# Shaping a minibinder for a bacterial S23 ribosomal protein

A lone tryptophan sits on the helical face of the target, a bacterial S23 ribosomal protein, among small side chains and several arginines. The binder is a 64-residue miniprotein that meets this face with two helices and the loop between them. Every structure and binding outcome described here comes from computation, and none from experiment.

Target sequence: MNGGYAQLSVWQKARILATSIYRHTQHFPIDERFGLQSQIRRSAVSIASNIAEGCGRSSAKDFIRFIRIARGSLAELETQTHIASDLQYLTSEQVTDIIRQSEEINRMLAGLIKSQKNNISNQITVND

Starting binder: MTKKEKKERNELLIKAEVMADYATNLAASLVRNGGLGDPKALQFVKEFRQEAKQYAKQAKKLEQ

Structure prediction before any mutation:
């Protein structure tokens, strides 16, 4: 049960969020294909990709670094979602659902950072 | 295809695209950040690619 990316609940939620983003953006105007559509999809994919990259690294410092990058991608996604809402490309229900998922993932990532920082502090305290 | 089958096919194609984009993005990041010597991270790229292929294969079965 423990092992690989499938162990991380947050990874699975990030996959669900990215799938939702691709689905919700299918109907964006063609003028946005290389603009907002491309940008929001890239932000969504970066969340999960950075979580996976952190999990593939051997040190807690690298893990935390990539989790922080994933949180930056969440902030980007949220901004892009609000822009899409302002442009009426997304319904208010779609925006609410995306933001709810984003906030849940962000809380989980914050917890992972805190847990790993505690591990680093314990290692420093115990002399190399 | 029925309306339900067309919707299911579209969902499978979305999932295939998402997983392929995960693999590409992770591989590019490993090149940039010097992670190519980490066998666990490279294994994730391979797993994402395989999952993308499986979703695409399932979608193709619905096309007749």
């Amino acid at each position: 049960m423990n092992g690989g990316y499938a162990q991380l609940s947050v990874w699975q939620k990030a996959r669900i969020l990215a799938t939702s983003i691709y689905r919700h953006t299918q109907h964006f105007p063609i003028d946005e294909r290389f603009g907002l559509q491309s940008q929001i999809r890239r932000s969504a994919v970066s969340i999960a990709s950075n979580i996976a990259e952190g999990c593939g690294r051997s040190s807690a410092k690298d893990f935390i670094r990539f989790i922080r990058i994933a949180r930056g991608s969440l902030a980007e996604l949220e901004t892009q979602t609000h822009i899409a809402s302002d442009l009426q490309y997304l319904t208010s229900e779609q925006v609410t659902d995306i933001i709810r998922q984003s906030e849940e993932i962000n809380r989980m990532l914050a917890g992972l950072i805190k847990s790993q920082k505690n591990n680093i502090s314990n290692q420093i305290t115990v002399n190399d | 295809m029925t309306k339900k089958e067309k919707k299911e096919r579209n969902e499978l194609l979305i999932k295939a695209e998402v997983m392929a984009d995960y693999a590409t993005n992770l591989a590019a990041s490993l090149v940039r950040n010097g992670g190519l010597g980490d066998p666990k991270a490279l294994q994730f790229v391979k797993e994402f690619r395989q999952e993308a292929k499986q979703y695409a294969k399932q979608a193709k079965k619905l096309e007749q």

Each design is made from the parent sequence, meaning the best one so far, and is compared with it. Changes always refer to the binder.

## Design 1

What does Glu51Arg do to the interaction? Glu51, in the binder's second helix, forms a salt bridge with target Arg15.

It is predicted to loosen the interaction greatly, and the parent stays. The variant cannot be placed reliably on the target. The likely cause is that an attractive charge pair becomes a repulsive one.

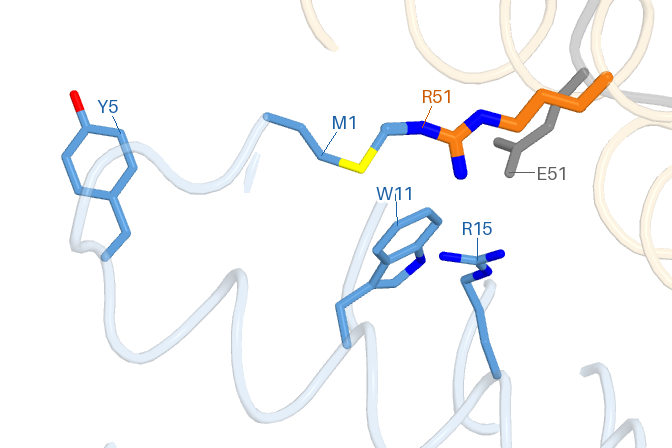
Glu51Arg, with the old side chain in gray, the new one in orange, and target Met1, Tyr5, Trp11 and Arg15 in blue. These views use one predicted model apiece and draw its polar contacts as dashes; the text goes by what most predictions agree on, which may be fewer bonds.

## Design 2

Gly35Leu: keep or toss? Gly35, in the binder's loop, only grazes target Arg57.

Toss; predicted binding worsens. No dependable pose emerges, so contacts cannot explain the loss. The loop may need glycine's backbone freedom or lack room for leucine.

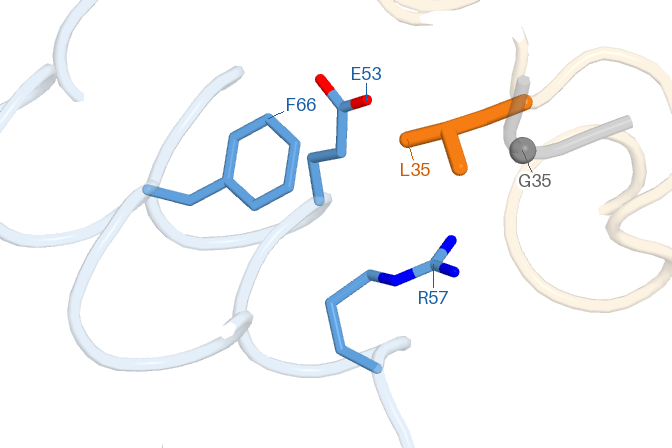
Gly35Leu beside target Glu53, Arg57 and Phe66.

## Design 3

Is Glu11Tyr + Ser29Arg affinity-enhancing, affinity-reducing or neutral? In the binder's first helix, Glu11 lies against target Arg23 and forms a salt bridge with it, while Ser29 hydrogen-bonds to target Glu53.

The pair is predicted to be strongly affinity-reducing and is dropped. The complex has no trustworthy arrangement. Tyrosine gives up the negative charge, and arginine may be too long for serine's place, but either change could be responsible.

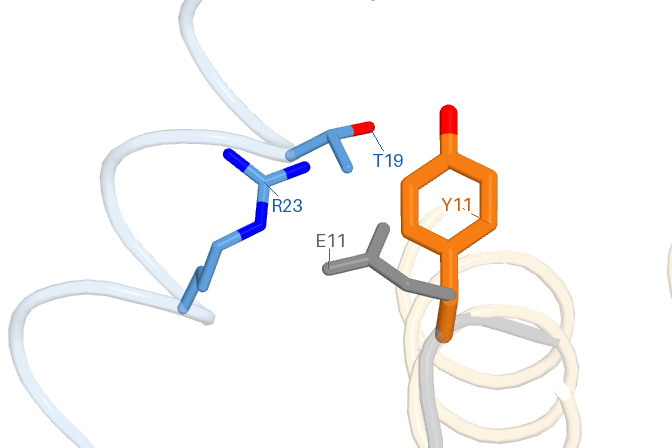
Glu11Tyr, laid onto the earlier design's pose, with target Thr19 and Arg23.

## Design 4

What does Lys15His do to the interaction? Lys15, in the first helix, makes only glancing contact with target Thr19.

It tightens the modelled interaction greatly, and this design becomes the parent. His15 rests against target Thr19, and binder Val18 now reaches that threonine too. A compact ring probably settles there more readily than a long, flexible lysine, and less positive charge may suit this arginine-rich helix.

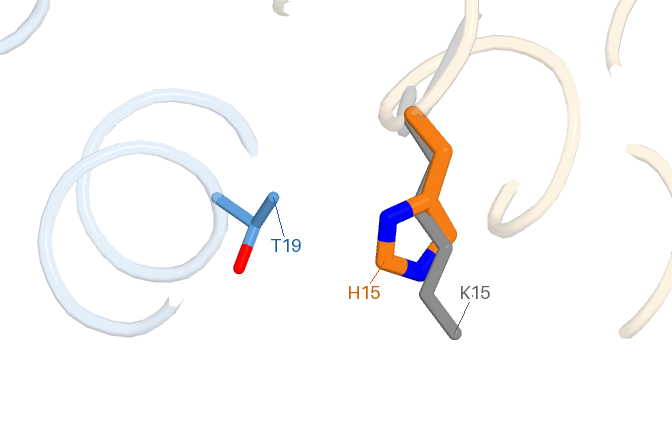
Lys15His with target Thr19.

## Design 5

Asp21Pro: keep or toss? Asp21, in the first helix, hydrogen-bonds to target Tyr22 and touches target Val45.

Toss; computed binding is far worse. There is no reliable pose to inspect. Proline cannot supply that hydrogen bond and also lacks the backbone NH that a helix relies on, so it may distort the binding surface.

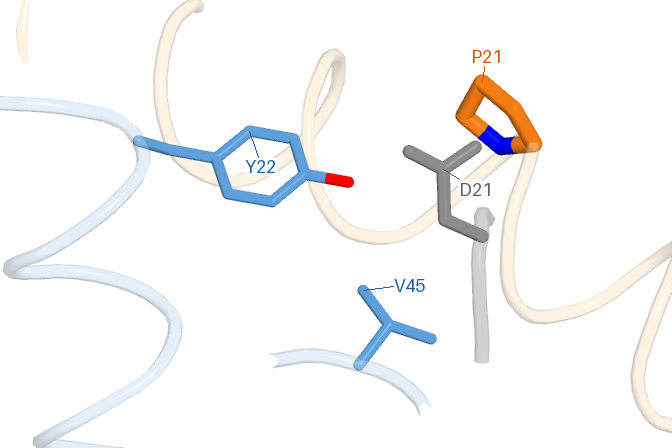
Asp21Pro, laid onto the earlier design's pose, with target Tyr22 and Val45.

## Design 6

Does Ala41Leu enhance affinity, reduce it or leave it alone? Ala41, early in the second helix, scarcely reaches target Gly56.

It enhances predicted affinity and is carried forward. Leu41 nestles against target Glu53, Gly56 and Arg57, probably filling space that alanine leaves empty. The backbone hydrogen bond to target Arg57 passes from binder Asn33 to Gly34, while binder Leu30 and Phe44 lose touch with target Glu53 and Cys55, respectively.

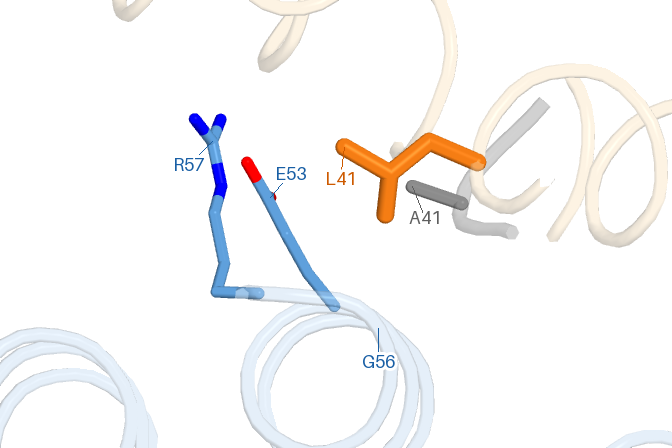
Ala41Leu with target Glu53, Gly56 and Arg57.

## Design 7

How does Asp21Glu + Phe44Val affect the interaction? Asp21 hydrogen-bonds to target Tyr22 and touches Val45. Phe44, in the second helix, covers target Gly3, Tyr5, Ala52 and Gly56.

It is expected to loosen the interaction, so the parent stays. Glu21 still touches target Val45 but loses the hydrogen bond, and Val44 reaches only target Tyr5. Along the first helix some contacts disappear, although binder Ile14 gains one with target Tyr22. The longer acid, the missing ring or both could account for the decline.

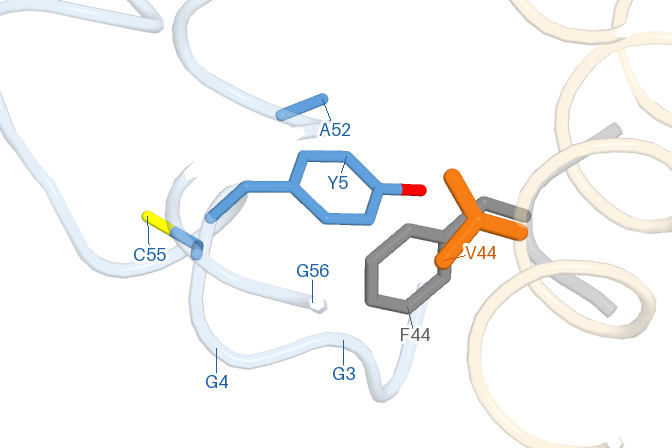
Phe44Val with target Gly3, Tyr5, Ala52, Cys55 and Gly56.

## Design 8

Tyr22Ile + Asp38Asn: keep or toss? The binder's own Tyr22, in the first helix, contacts target Trp11, Arg15, Ala18, Val45 and Ala48. Asp38, in the loop, just brushes target Gly56.

Keep; predicted binding improves, and both changes enter the parent. Ile22 sits against target Val45, Ala48 and Ser49, and Asn38 hydrogen-bonds to the backbone of target Gly56. Binder Met19 now meets target Trp11, and binder Asn33 and Lys40 gain hydrogen bonds to target Arg65 and the Cys55 backbone, respectively. Contacts with target Tyr5 and a salt bridge to target Arg41 are lost.

Isoleucine may fit this patch of small residues better, and asparagine can donate a hydrogen bond where aspartate normally cannot. Neither change is tested alone, so neither can claim the gain.

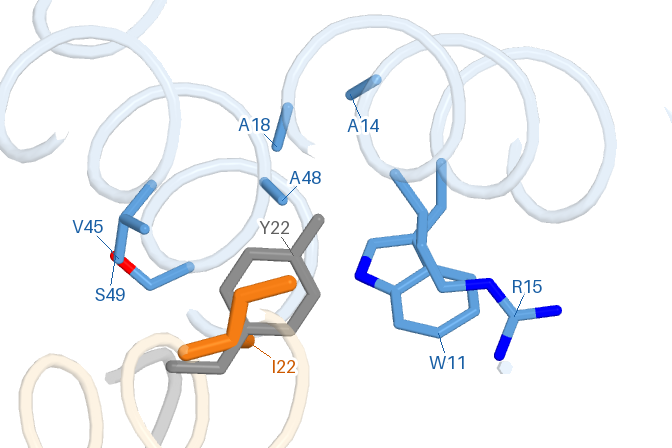
Tyr22Ile with target Trp11, Arg15, Ala18, Val45, Ala48 and Ser49.

## Design 9

Is Lys40Thr affinity-enhancing, affinity-reducing or neutral? Lys40, in the second helix, touches target Asn2 and Gly56 and hydrogen-bonds to the backbone of target Cys55.

It is computed to be about neutral, and the parent stays. Thr40 hardly reaches target Gly56, but binder Glu17 regains its salt bridge with target Arg41, and binder Phe44 and Glu47 return to target Tyr5. These gains may offset the lost lysine contacts.

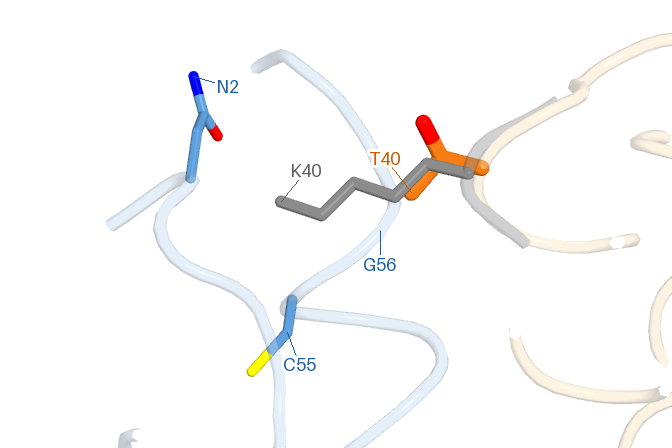
Lys40Thr with target Asn2, Cys55 and Gly56.

## Design 10

What does Ile22Val do to the interaction? Ile22 lies against target Val45, Ala48 and Ser49.

Nothing notable; the predicted interaction holds, and the parent keeps isoleucine. Valine retains those partners and adds target Trp11, suggesting that either branched hydrophobic side chain covers this patch adequately.

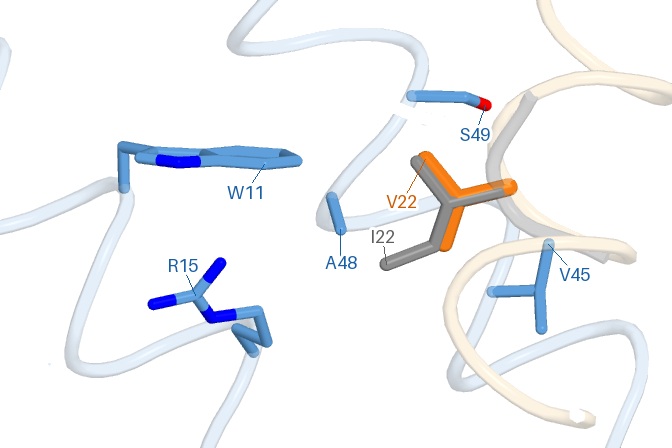
Ile22Val with target Trp11, Arg15, Val45, Ala48 and Ser49.

## Design 11

Glu17Met: keep or toss? Glu17, in the first helix, leans on target Tyr22.

Either would do; modelled binding is essentially unaffected, and the parent keeps glutamate. Met17 leans on the same tyrosine, so this contact probably depends more on the side chain's carbon atoms than on its charge.

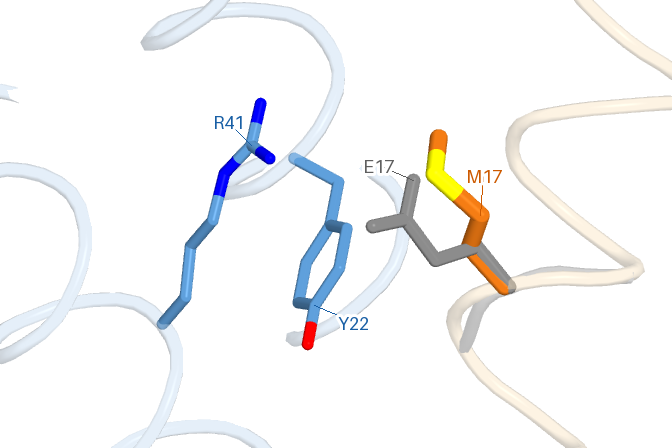
Glu17Met with target Tyr22 and Arg41.

## Design 12

Does Val18Leu enhance affinity, reduce it or leave it alone? Val18, in the first helix, contacts target Ala18 and Tyr22.

Predicted affinity is about the same, so valine stays. Leu18 adds target Thr19, and contacts with target Arg41 and Tyr5 return elsewhere. However, binder Met19 leaves target Trp11, and binder Lys40 loses its hydrogen bond to target Cys55. The exchange appears roughly even.

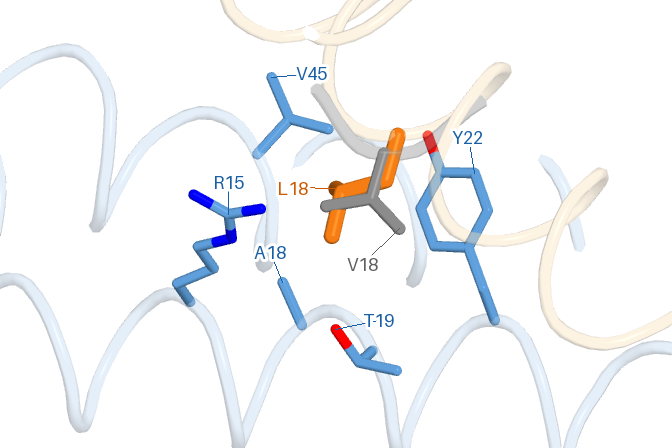
Val18Leu with target Arg15, Ala18, Thr19, Tyr22 and Val45.

## Design 13

How does Glu17Tyr + Lys40Arg affect the interaction? Glu17 touches target Tyr22, while Lys40 engages target Asn2, Cys55 and Gly56.

The computed interaction holds steady, and the parent is unchanged. Tyr17 keeps the contact with target Tyr22. Arg40 preserves the lysine's contacts and adds a hydrogen bond to the backbone of target Asn2. Both positions seem tolerant, and a bond to a potentially mobile chain end may be worth little.

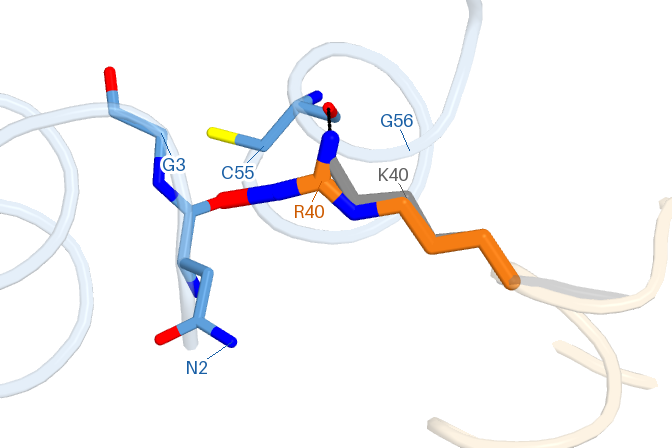
Lys40Arg with target Asn2, Gly3, Cys55 and Gly56.

## Design 14

Met19His: keep or toss? Met19, in the first helix, rests against target Trp11 and Arg15.

Either; predicted binding hardly moves, and methionine stays. His19 touches target Arg15 but no longer Trp11, which suggests that reaching the tryptophan from this position is optional.

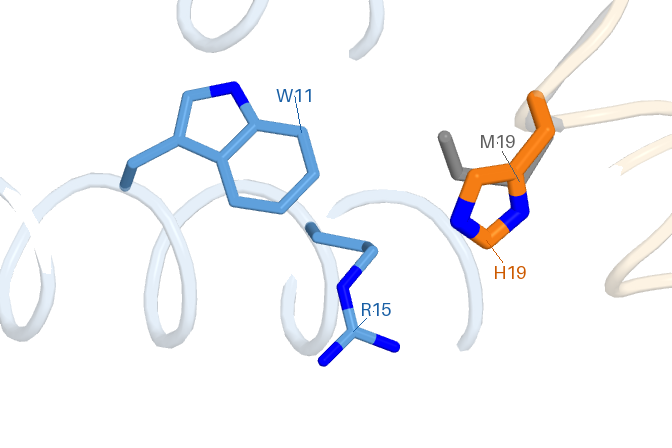
Met19His with target Trp11 and Arg15.

## Design 15

Is Val18Trp + Ile22Phe affinity-enhancing, affinity-reducing or neutral? Val18 meets target Ala18 and Tyr22, and Ile22, a helical turn away, meets target Val45, Ala48 and Ser49.

The pair sharply reduces predicted affinity and is dropped. Both rings keep the old partners, and Trp18 adds target Arg15. Yet binder Met19 and Asp21 lose contact with target Trp11 and Val45, respectively, and binder Asn25 loses its hydrogen bond to target Ser49. The added bulk may prop the helix away from the target, though each ring's share is unknown.

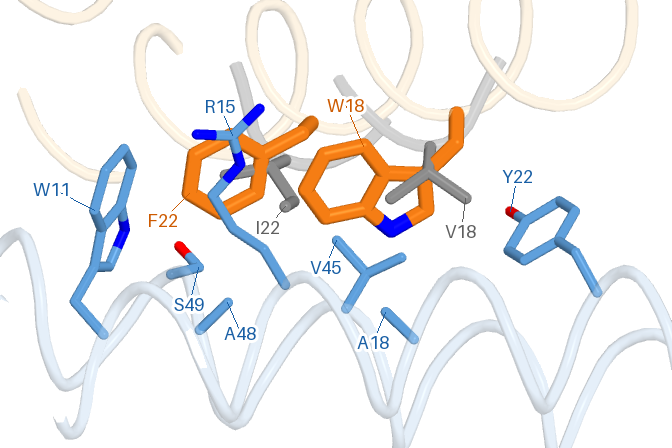
Val18Trp + Ile22Phe with target Trp11, Arg15, Ala18, Tyr22, Val45, Ala48 and Ser49.

## Design 16

What does Asn25Gly do to the interaction? Asn25, in the first helix, touches target Val45 and Ser49 and hydrogen-bonds to that serine.

Very little; the interaction is predicted to hold, and the parent stays. Gly25 only skims target Ser49, while binder Ile22 trades its packing against that serine for a backbone hydrogen bond, which may compensate.

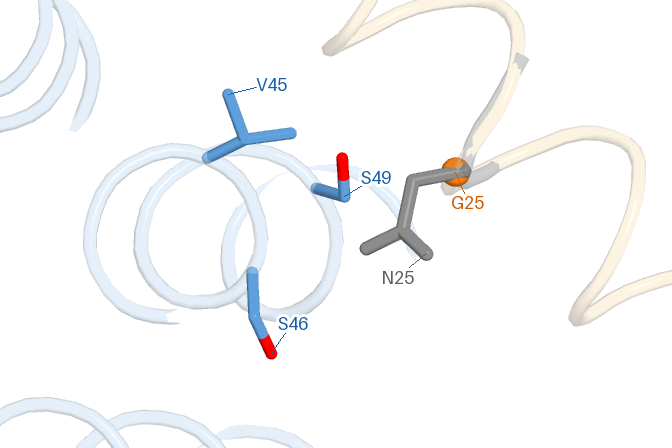
Asn25Gly with target Val45, Ser46 and Ser49.

## The resulting binder

The best overall is design 8, carrying Lys15His + Tyr22Ile + Asp38Asn + Ala41Leu. It is predicted to bind far better than the starting binder, and its interface is modelled with confidence.

Final sequence: MTKKEKKERNELLIHAEVMADIATNLAASLVRNGGLGNPKLLQFVKEFRQEAKQYAKQAKKLEQ

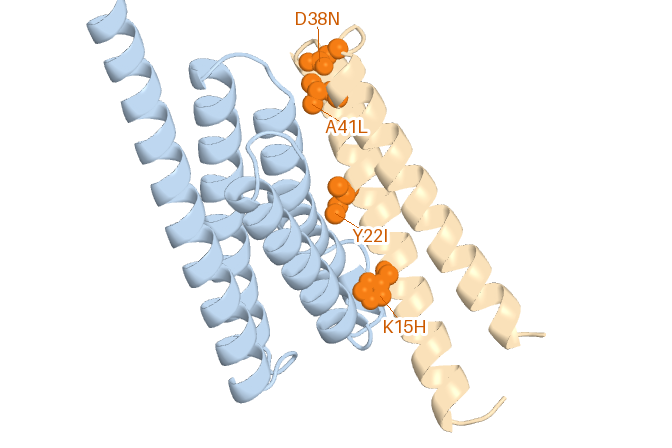
The whole final complex, with the target in pale blue, the binder in pale orange and the side chains that differ from the start as orange spheres.

## What this target wants from a binder

The predictions favor moderately sized side chains that close gaps. The clearest cases are binder His15 against target Thr19 and binder Leu41 against target Glu53, Gly56 and Arg57. At the center of the first helix they favor aliphatic residues: valine or leucine at binder position 18, and isoleucine or valine at 22. Binder Asn38 offers a hydrogen bond to the target backbone, though its separate value is untested.

They also favor keeping an acid at binder position 51, opposite target Arg15. Binder Glu11, Asp21 and Ser29 supply polar contacts to target Arg23, Tyr22 and Glu53, and binder Phe44 supplies an aromatic surface by target Ala52. Keeping these is prudent, although the evidence comes from paired changes or a proline. Binder positions 17, 19, 25 and 40 accept the alternatives tried with little predicted effect.

The predictions argue against a positive charge facing target Arg15, proline within the first helix, a bulky replacement for binder Gly35, and large aromatic rings at binder positions 18 and 22 together.